Editing a minibinder against replication factor A protein 3

The target was replication factor A protein 3 from Lipomycetaceae, possibly a single domain of it.

Target sequence: MNADGICPRVNAQYLKPYTESVVRLIGRVTQVNGDTAILDAAGSVTVHSTRDLVFTEGQIFEITGRVNADLSVKALDGINHGSDGNMDNVNKMVELVQRHKAFYYNI

Starting binder sequence: SNKSFEELAEEALEAARKLAEKLPKLGLRLADEVLEIVESYPKGVDPEKIEEIKKEVKEARERLEASQ

Co-folded model of the target and the binder:
């Protein structure tokens, strides 16, 4: 998290540096198993829901959550954006942000 | 990959535009974030391309607001 309080945008390839940090993750739900979902975000990410967050297979969710040591994410909040997007486009935006994070996130 | 900042930025702007066609709220917000990065480094991206995409984003935002 940078000095502006903006959580970094991540995907599966950029989780490890952020263990124990709060991040923003956008992914498409590929599997739901109870309060746990698998999201596709340039790789598979396990996300544990809050009691108020219900994952739906096929939907793109934007998650604010804490990265656990096992690289799963505990969701603190989530937004369902629907099913019609293309994750390749989301992943390109995450790549730009991560490659230039020192500028964008002041880190 | 060895893509330059300009290449990554152009790809990200185009990706945001494409995303906004299907998911307007998310795509437009991501476009704003990408434009903020890009406009901090104006020599890194072709200014004509930036202005073209800014115009498309503005028009898409207007359509979204009119449909709400």
């Amino acid at each position: 998290m940078n000095a502006d309080g903006i959580c970094p945008r991540v995907n599966a390839q950029y989780l490890k540096p952020y263990t124990e940090s709060v991040v923003r993750l956008i992914g498409r739900v590929t599997q739901v198993n109870g309060d746990t979902a698998i999201l596709d975000a340039a790789g598979s990410v396990t996300v544990h829901s809050t009691r108020d967050l219900v994952f739906t297979e096929g939907q793109i969710f934007e998650i604010t959550g804490r990265v656990n040591a096992d690289l799963s994410v505990k969701a603190l909040d989530g937004i369902n954006h629907g099913s019609d997007g293309n994750m390749d486009n989301v992943n390109k935006m995450v790549e730009l942000v991560q490659r230039h994070k020192a500028f964008y996130y002041n880190i | 990959s060895n893509k330059s900042f300009e290449e990554l930025a152009e790809e990200a702007l185009e990706a945001a535009r494409k995303l906004a066609e299907k998911l307007p709220k998310l795509g437009l917000r991501l476009a704003d974030e990408v434009l903020e990065i890009v406009e901090s480094y104006p020599k890194g991206v072709d200014p004509e391309k930036i202005e073209e995409i800014k115009k498309e984003v503005k028009e898409a935002r207007e359509r979204l607001e009119a449909s709400q």

All structures and outcomes below were computed rather than measured, and real binding may differ.

Trial 1. The Ala9→Ser/Leu26→Gly/Arg29→Tyr/Glu33→Gln variant was predicted to perform far worse than the reference, the best design so far and here the starting binder. In the binder's second helix, Leu26 had rested against target Ile26 and His81, whereas glycine, with no side chain, only grazed His81. Tyr29 lost arginine's salt bridge to target Glu62, and Gln33 lost glutamate's bridges to target Arg9 and Arg24. The binder shifted, probably because this helix had given up both nonpolar and charged contacts.

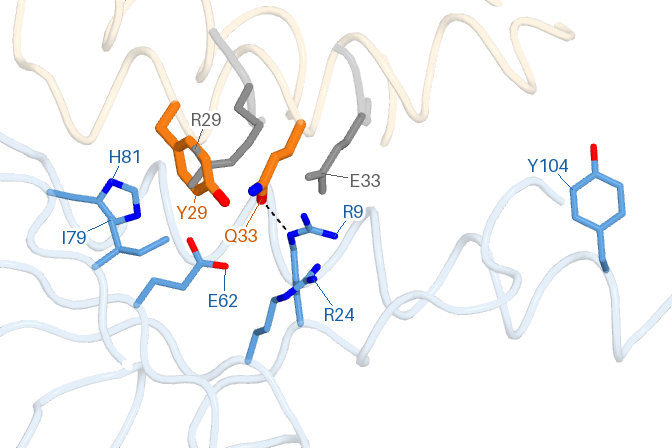
Glu33→Gln and Arg29→Tyr near target Arg9, Arg24 and Glu62, with old side chains in gray, new ones in orange and target residues in blue. The close-ups each come from a single predicted structure, whose polar contacts are dashed; some don't hold up in repeat predictions, and the text doesn't count them.

Trial 2. With Ala15→Tyr/Ala20→Tyr/Leu23→Asn/Leu26→Asn in place, predicted binding was far weaker. Binder Leu23, in the loop between the first two helices, had lain against target His81 and Gly85. Neither polar asparagine kept a steady contact. The binder took a different pose, with position 15 moving from target Asn89 and Lys92 to Val97 and Lys101. Loss of the leucines and added bulk at 15 could each have contributed.

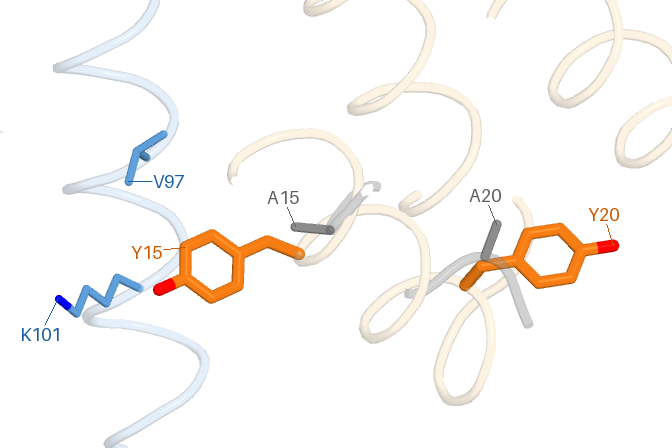
Ala15→Tyr and Ala20→Tyr with target Val97 and Lys101, the old binder overlaid on the new pose.

Trial 3. For this binder, Ala12→Val/Lys18→Leu hindered predicted binding. Ala12, in the first helix, had fitted against target Met93 and Leu96, while the branched valine met Leu96 and Tyr104 instead. Binder Phe5 and Leu8 slid toward target Phe103. Position 18 only brushed target Asn89 before and after, so crowding at 12 seemed the likelier cause.

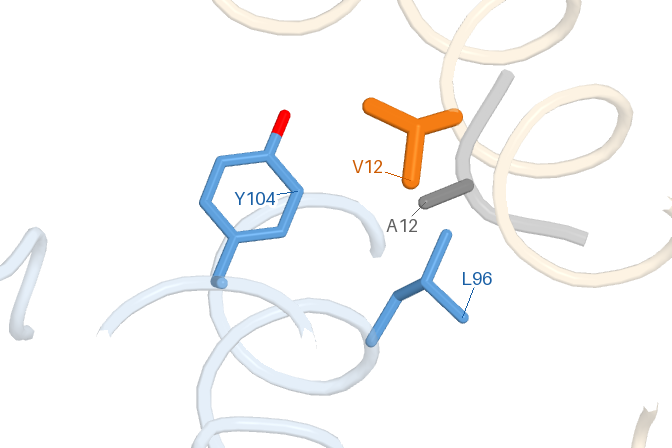
Ala12→Val with target Leu96 and Tyr104, the old binder overlaid on the new pose.

Trial 4. With Leu30→Lys/Ser40→Val, the design ranked far below the reference in predicted binding, and it could not be placed reliably on the target. Binder Leu30 had sat against target Arg9, Ile26 and Met93, and binder Ser40, in a loop, against target Phe103. Lysine would have brought a positive charge beside target Arg9, a plausible source of repulsion, though its effect was not separated from the valine's.

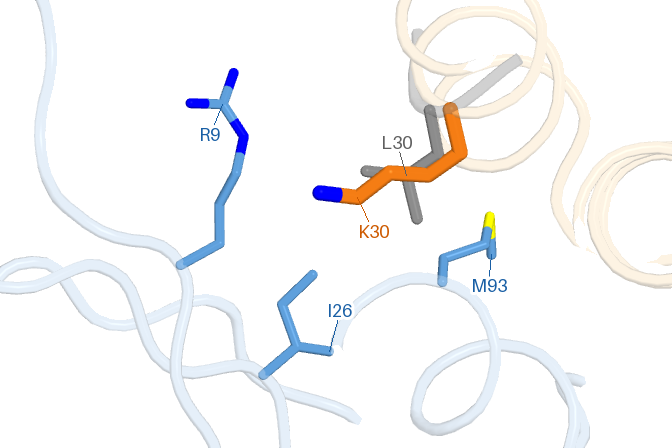
Leu30→Lys with target Arg9, Ile26 and Met93.

Trial 5. Ala9→Leu/Ala15→Val/Glu33→Leu/Val45→Tyr was predicted to destabilize the complex greatly. Binder Leu33 could not pair with target Arg9 and Arg24 as glutamate had. Val15 left target Asn89 for Met93 and Leu96 while staying on Lys92, and the shifted pose brought binder Lys18 near that like-charged lysine. Leu9 and Tyr45 made no lasting contact. The new nonpolar contacts apparently did not repay these costs.

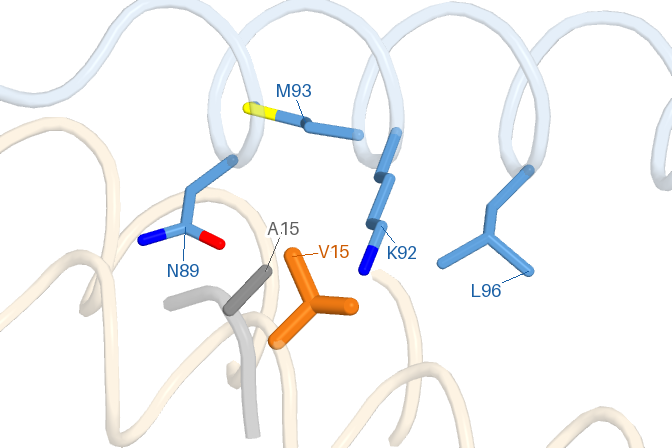
Ala15→Val with target Asn89, Lys92, Met93 and Leu96.

Trial 6. The Lys3→Glu/Glu33→Gln change seemed to do little to predicted binding. Binder Gln33 gave up the salt bridges but hydrogen-bonded to target Arg9 and leaned on Met93, while position 3 remained at the fringe of target Arg99. A neutral polar side chain could apparently serve at 33, suggesting that the loss in trial 1 owed more to the other edits.

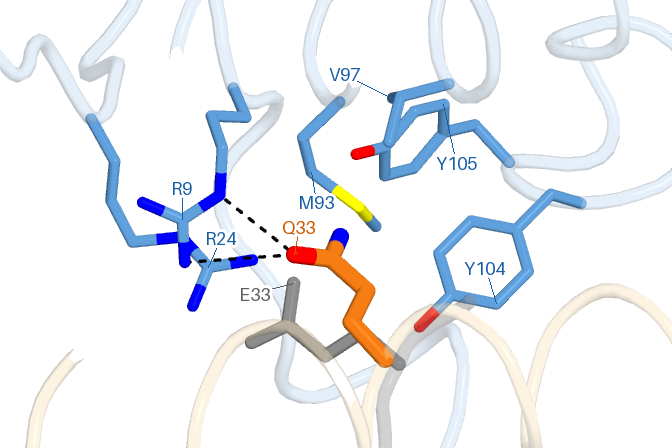
Glu33→Gln with target Arg9, Arg24 and Met93.

Trial 7. The Leu26→Ala/Ile37→Leu variant performed far worse than the reference in the prediction, with no dependable binding arrangement. Alanine was probably too short to fill binder Leu26's place against target Ile26 and His81. Farther along the same helix, leucine changed the branching of binder Ile37, which had touched target Val97 and Tyr104. Either edit could have loosened the helix's hold.

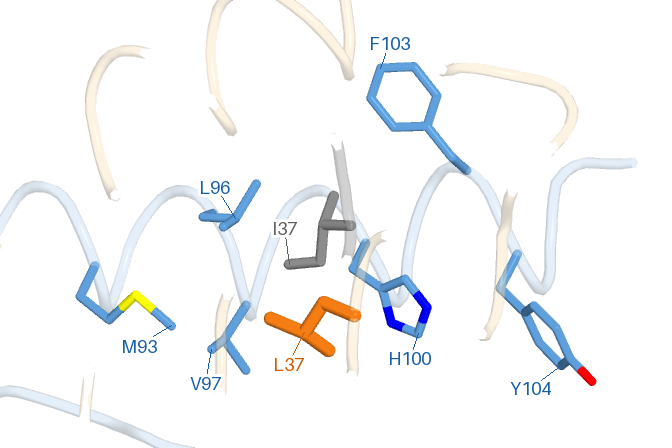
Ile37→Leu with target Val97, Phe103 and Tyr104.

Trial 8. With Ser1→Gln/Ala15→Ser/Leu26→Ile/Glu33→Asp in place, the binder was expected to bind far less well, and its position became uncertain. Most of these edits were conservative, but isoleucine branches closer to the backbone than leucine, and aspartate has less reach than glutamate toward target Arg9 and Arg24. Shape and length may therefore have mattered as much as chemical class.

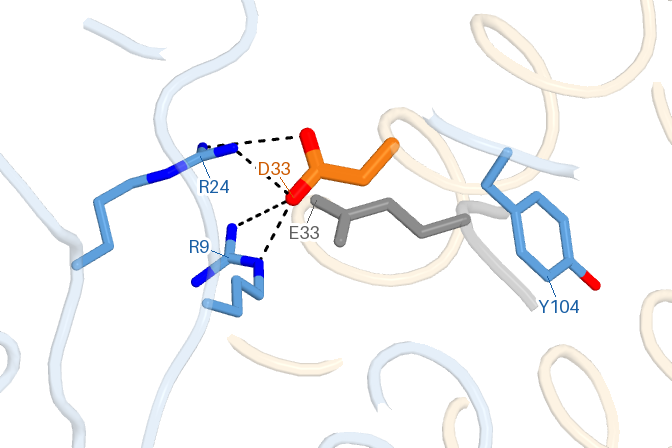
Glu33→Asp with target Arg9, Arg24 and Tyr104.

Trial 9. Ile37→Tyr/Ser40→Met hindered predicted binding. Binder Tyr37 kept isoleucine's contact with target Tyr104 but lost Val97, and Met40 also lay against Tyr104, where serine had met Phe103. The larger side chains converged on the same ring, which suggested a poorer fit despite their greater nonpolar surface.

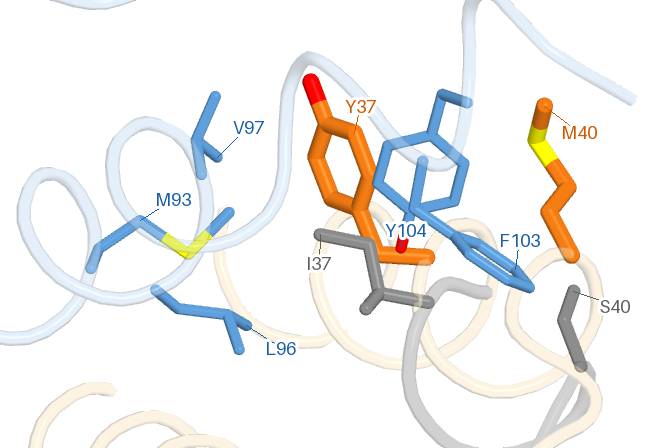
Ile37→Tyr and Ser40→Met with target Val97, Phe103 and Tyr104.

Trial 10. With Lys18→Gln/Leu26→Gln, the binder fell far below the reference in predicted binding and had no credible placement. Binder Lys18 had been peripheral, so suspicion fell on position 26, where a polar amide would suit target Ile26 poorly. Every variant lacking Leu26 had fared far worse, although each carried other edits too.

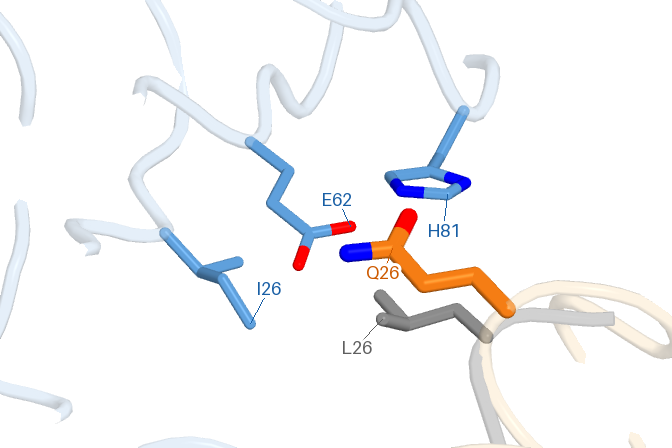
Leu26→Gln with target Ile26, Glu62 and His81, the variant overlaid on the earlier design's pose.

Trial 11. Lys3→Leu/Glu11→Lys was predicted to destabilize the complex. Binder Leu3 gained a backbone hydrogen bond to target Arg99, and position 11 stayed in only marginal contact with target Lys92. Elsewhere, binder Leu8 gained target Glu95 and Leu96, and Ile37 traded target Tyr104 for His100. Reversing the charge near Lys92 may have been unfavorable, but the contacts gave no clear explanation.

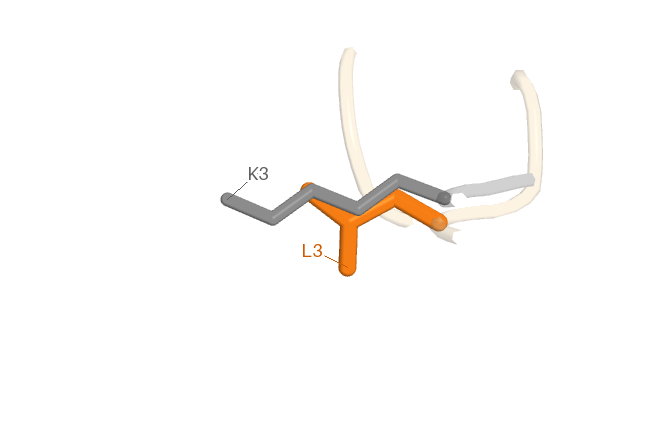
Lys3→Leu, with no target residue close enough to be drawn.

Trial 12. The Ser1→Gln/Arg29→Trp change seemed to hurt predicted binding greatly. Position 1 stayed at the edge of the interface. Binder Trp29 lost the salt bridge to target Glu62 and found no steady partner, while binder Leu26 slipped off target Ile26 and Ile37 off Tyr104. As with tyrosine in trial 1, a bulky ring appeared ill suited to this charged patch.

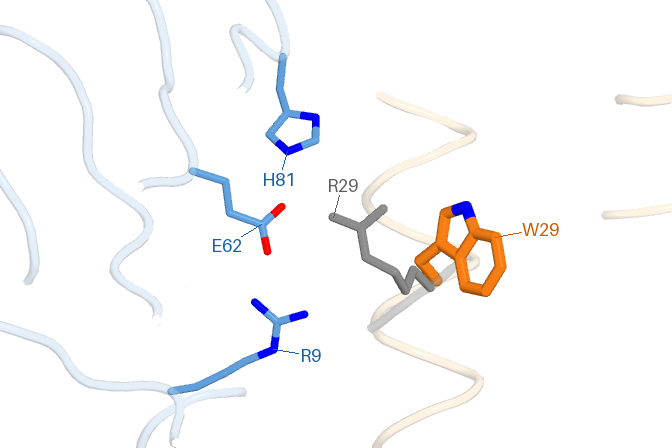
Arg29→Trp with target Arg9, Glu62 and His81.

Trial 13. The Leu8→Trp/Leu30→Glu/Glu33→Ser/Glu36→Phe variant was predicted to perform far worse than the reference. Binder Trp8 left target Arg99 for His100 and Phe103 and hydrogen-bonded to the backbone of Leu96. Glu30 formed a salt bridge with target Arg9, and Ser33 a hydrogen bond to it. However, the pose shifted, binder Phe5 and Ala12 lost target Leu96, and position 33 no longer paired with target Arg24. No single edit could be blamed.

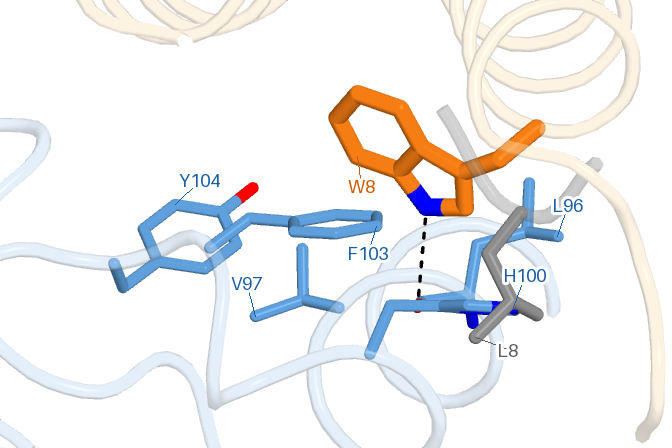
Leu8→Trp with target Leu96, His100 and Phe103, the old binder overlaid on the new pose.

Trial 14. With Ala20→Gly/Leu23→Phe/Leu30→Glu/Ala31→Leu in place, predicted binding improved, and this variant became the reference. Where leucine had met target His81 and Gly85, binder Phe23 spread across Ile60, Gly85, Asn86 and Val90. Glu30 stayed against target Met93 and formed salt bridges with Arg9 and Arg24. Gly20 and Leu31 made no steady target contact, and the shifted pose put binder Phe5 and Leu8 on target Phe103. Fuller packing and better charge pairing were plausible causes, but neither was isolated, and Glu30 had also been present in trial 13.

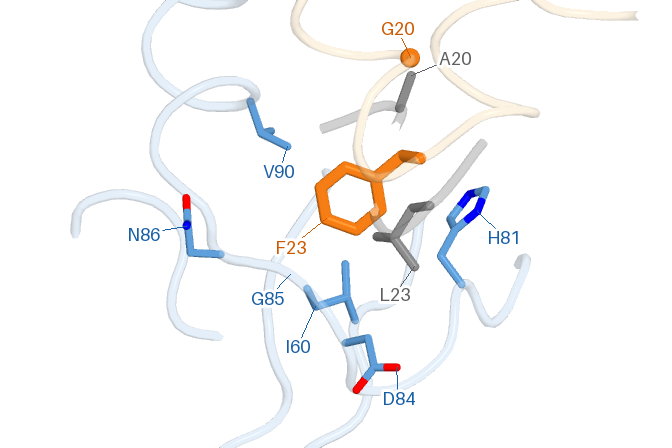
Leu23→Phe and Ala20→Gly with target Ile60, Gly85, Asn86 and Val90.

Trial 15. For the new reference, Ala9→Gly/Leu19→Phe severely hindered predicted binding, leaving the pose unresolved. In the binder's first helix, Ala9 had touched target Phe103, and Leu19 had lain against target Asn89 and Val90. Glycine removed a methyl group and tends to weaken helices, while phenylalanine may have been too large for leucine's space.

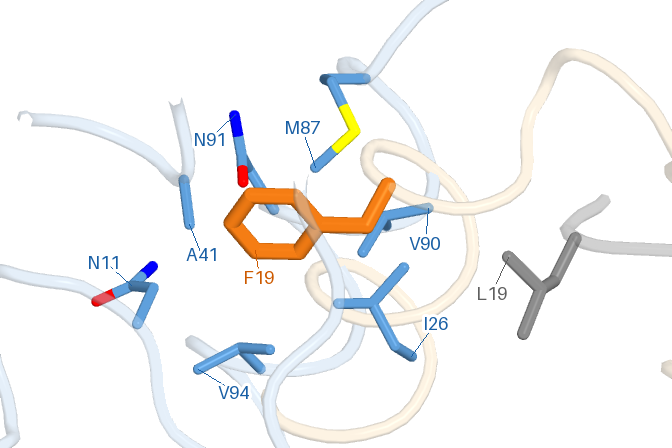
Leu19→Phe with target Ile26, Met87 and Val90, the variant overlaid on the earlier design's pose.

Trial 16. With Arg29→Glu/Glu36→Lys, the binder ranked above the reference in predicted binding, and both edits were carried forward. Binder Arg29 had paired with target Glu62 but sat close to the like-charged Arg24. Glutamate relieved that repulsion while acquiring its own with Glu62. Position 36 had no steady target contact either way. Binder Lys18 settled against target Asn89, and Glu33 lost its bridge to target Arg24. The contacts did not clearly explain the gain, but the bridge to Glu62 was evidently dispensable.

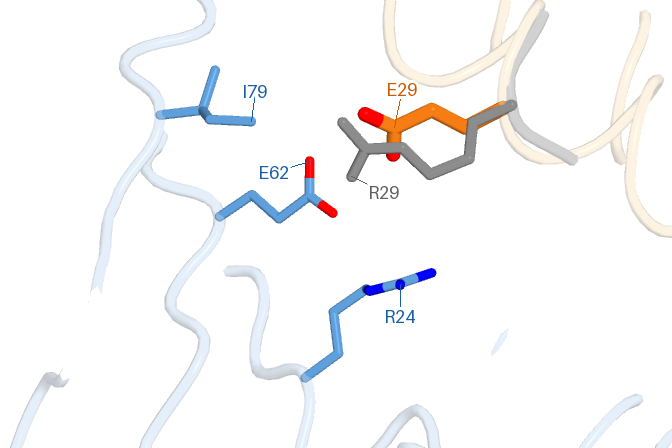
Arg29→Glu with target Arg24, Glu62 and Ile79.

Trial 17. Val34→Ile/Tyr41→Pro was predicted to stabilize the complex, and the variant became the reference. Neither position held a steady target contact before or after, yet binder Glu29 gained a salt bridge with target Arg9, and Glu33 recovered its bridge with Arg24. The effect was presumably indirect: a larger side chain at 34 or a stiffer loop at 41 may have adjusted the second helix.

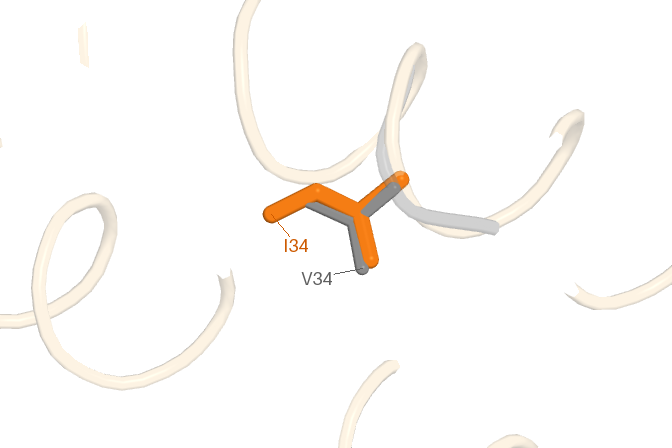
Val34→Ile, with no target residue close enough to be drawn.

Trial 18. The Glu11→Phe/Ala12→Glu/Glu30→Ile/Glu33→Thr change seemed to hurt predicted binding greatly, and no trustworthy pose emerged. Binder Ile30 and Thr33 removed the carboxylates that had paired with target Arg9 and Arg24. Glu12 introduced bulk and charge where alanine had nestled against target Phe103 and Tyr104, and Phe11 replaced a glutamate lying on target Leu96. Both faces of the interface were probably disturbed.

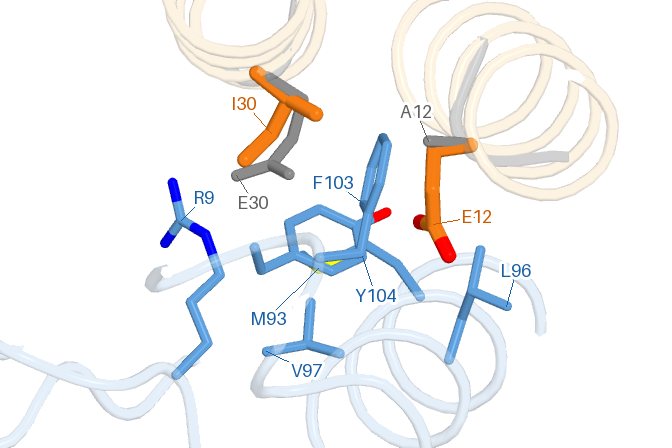
Ala12→Glu and Glu30→Ile with target Arg9, Met93, Phe103 and Tyr104, the variant overlaid on the earlier design's pose.

The best design overall was that of trial 17, which carried Ala20→Gly/Leu23→Phe/Arg29→Glu/Leu30→Glu/Ala31→Leu/Val34→Ile/Glu36→Lys/Tyr41→Pro. It was predicted to bind far better than the starting binder, and its interface was modelled with confidence.

Final binder sequence: SNKSFEELAEEALEAARKLGEKFPKLGLEELDEILKIVESPPKGVDPEKIEEIKKEVKEARERLEASQ

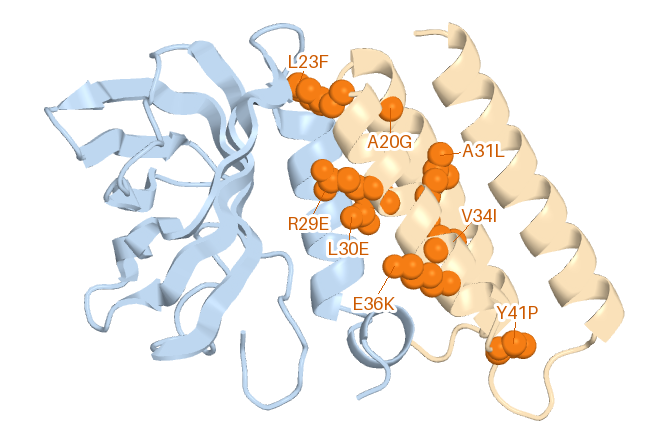
The whole final complex, with the target in pale blue, the binder in pale orange and side chains that differ from the start as orange spheres.

Since edits always came in groups, the preferences at individual positions remained inferences. The predictions favored nonpolar coverage of the target's helical surface: binder Phe5, Leu8 and Ile37 around target Phe103, small alanines at 9 and 12 beside it, and Leu19 against target Asn89, Val90 and Met93. Toward the target's strands and adjoining loop, they favored an aromatic ring at binder position 23, over target Ile60, Gly85 and Val90, and leucine at 26, against target Ile26 and His81. Opposite target Arg9 and Arg24, they favored glutamates at binder positions 29, 30 and 33, although glutamine was tolerated at 33 in the starting binder.

The predictions disfavored variants that replaced binder Leu26, changed Ala9, Ala12 or Ala15, enlarged Leu19 or Ile37, put an aromatic ring at 29 or lysine at 30, or placed a short or nonpolar side chain at 33. Overall, they favored closely fitted nonpolar side chains on the target's hydrophobic surface, with acidic ones long enough to reach its arginines.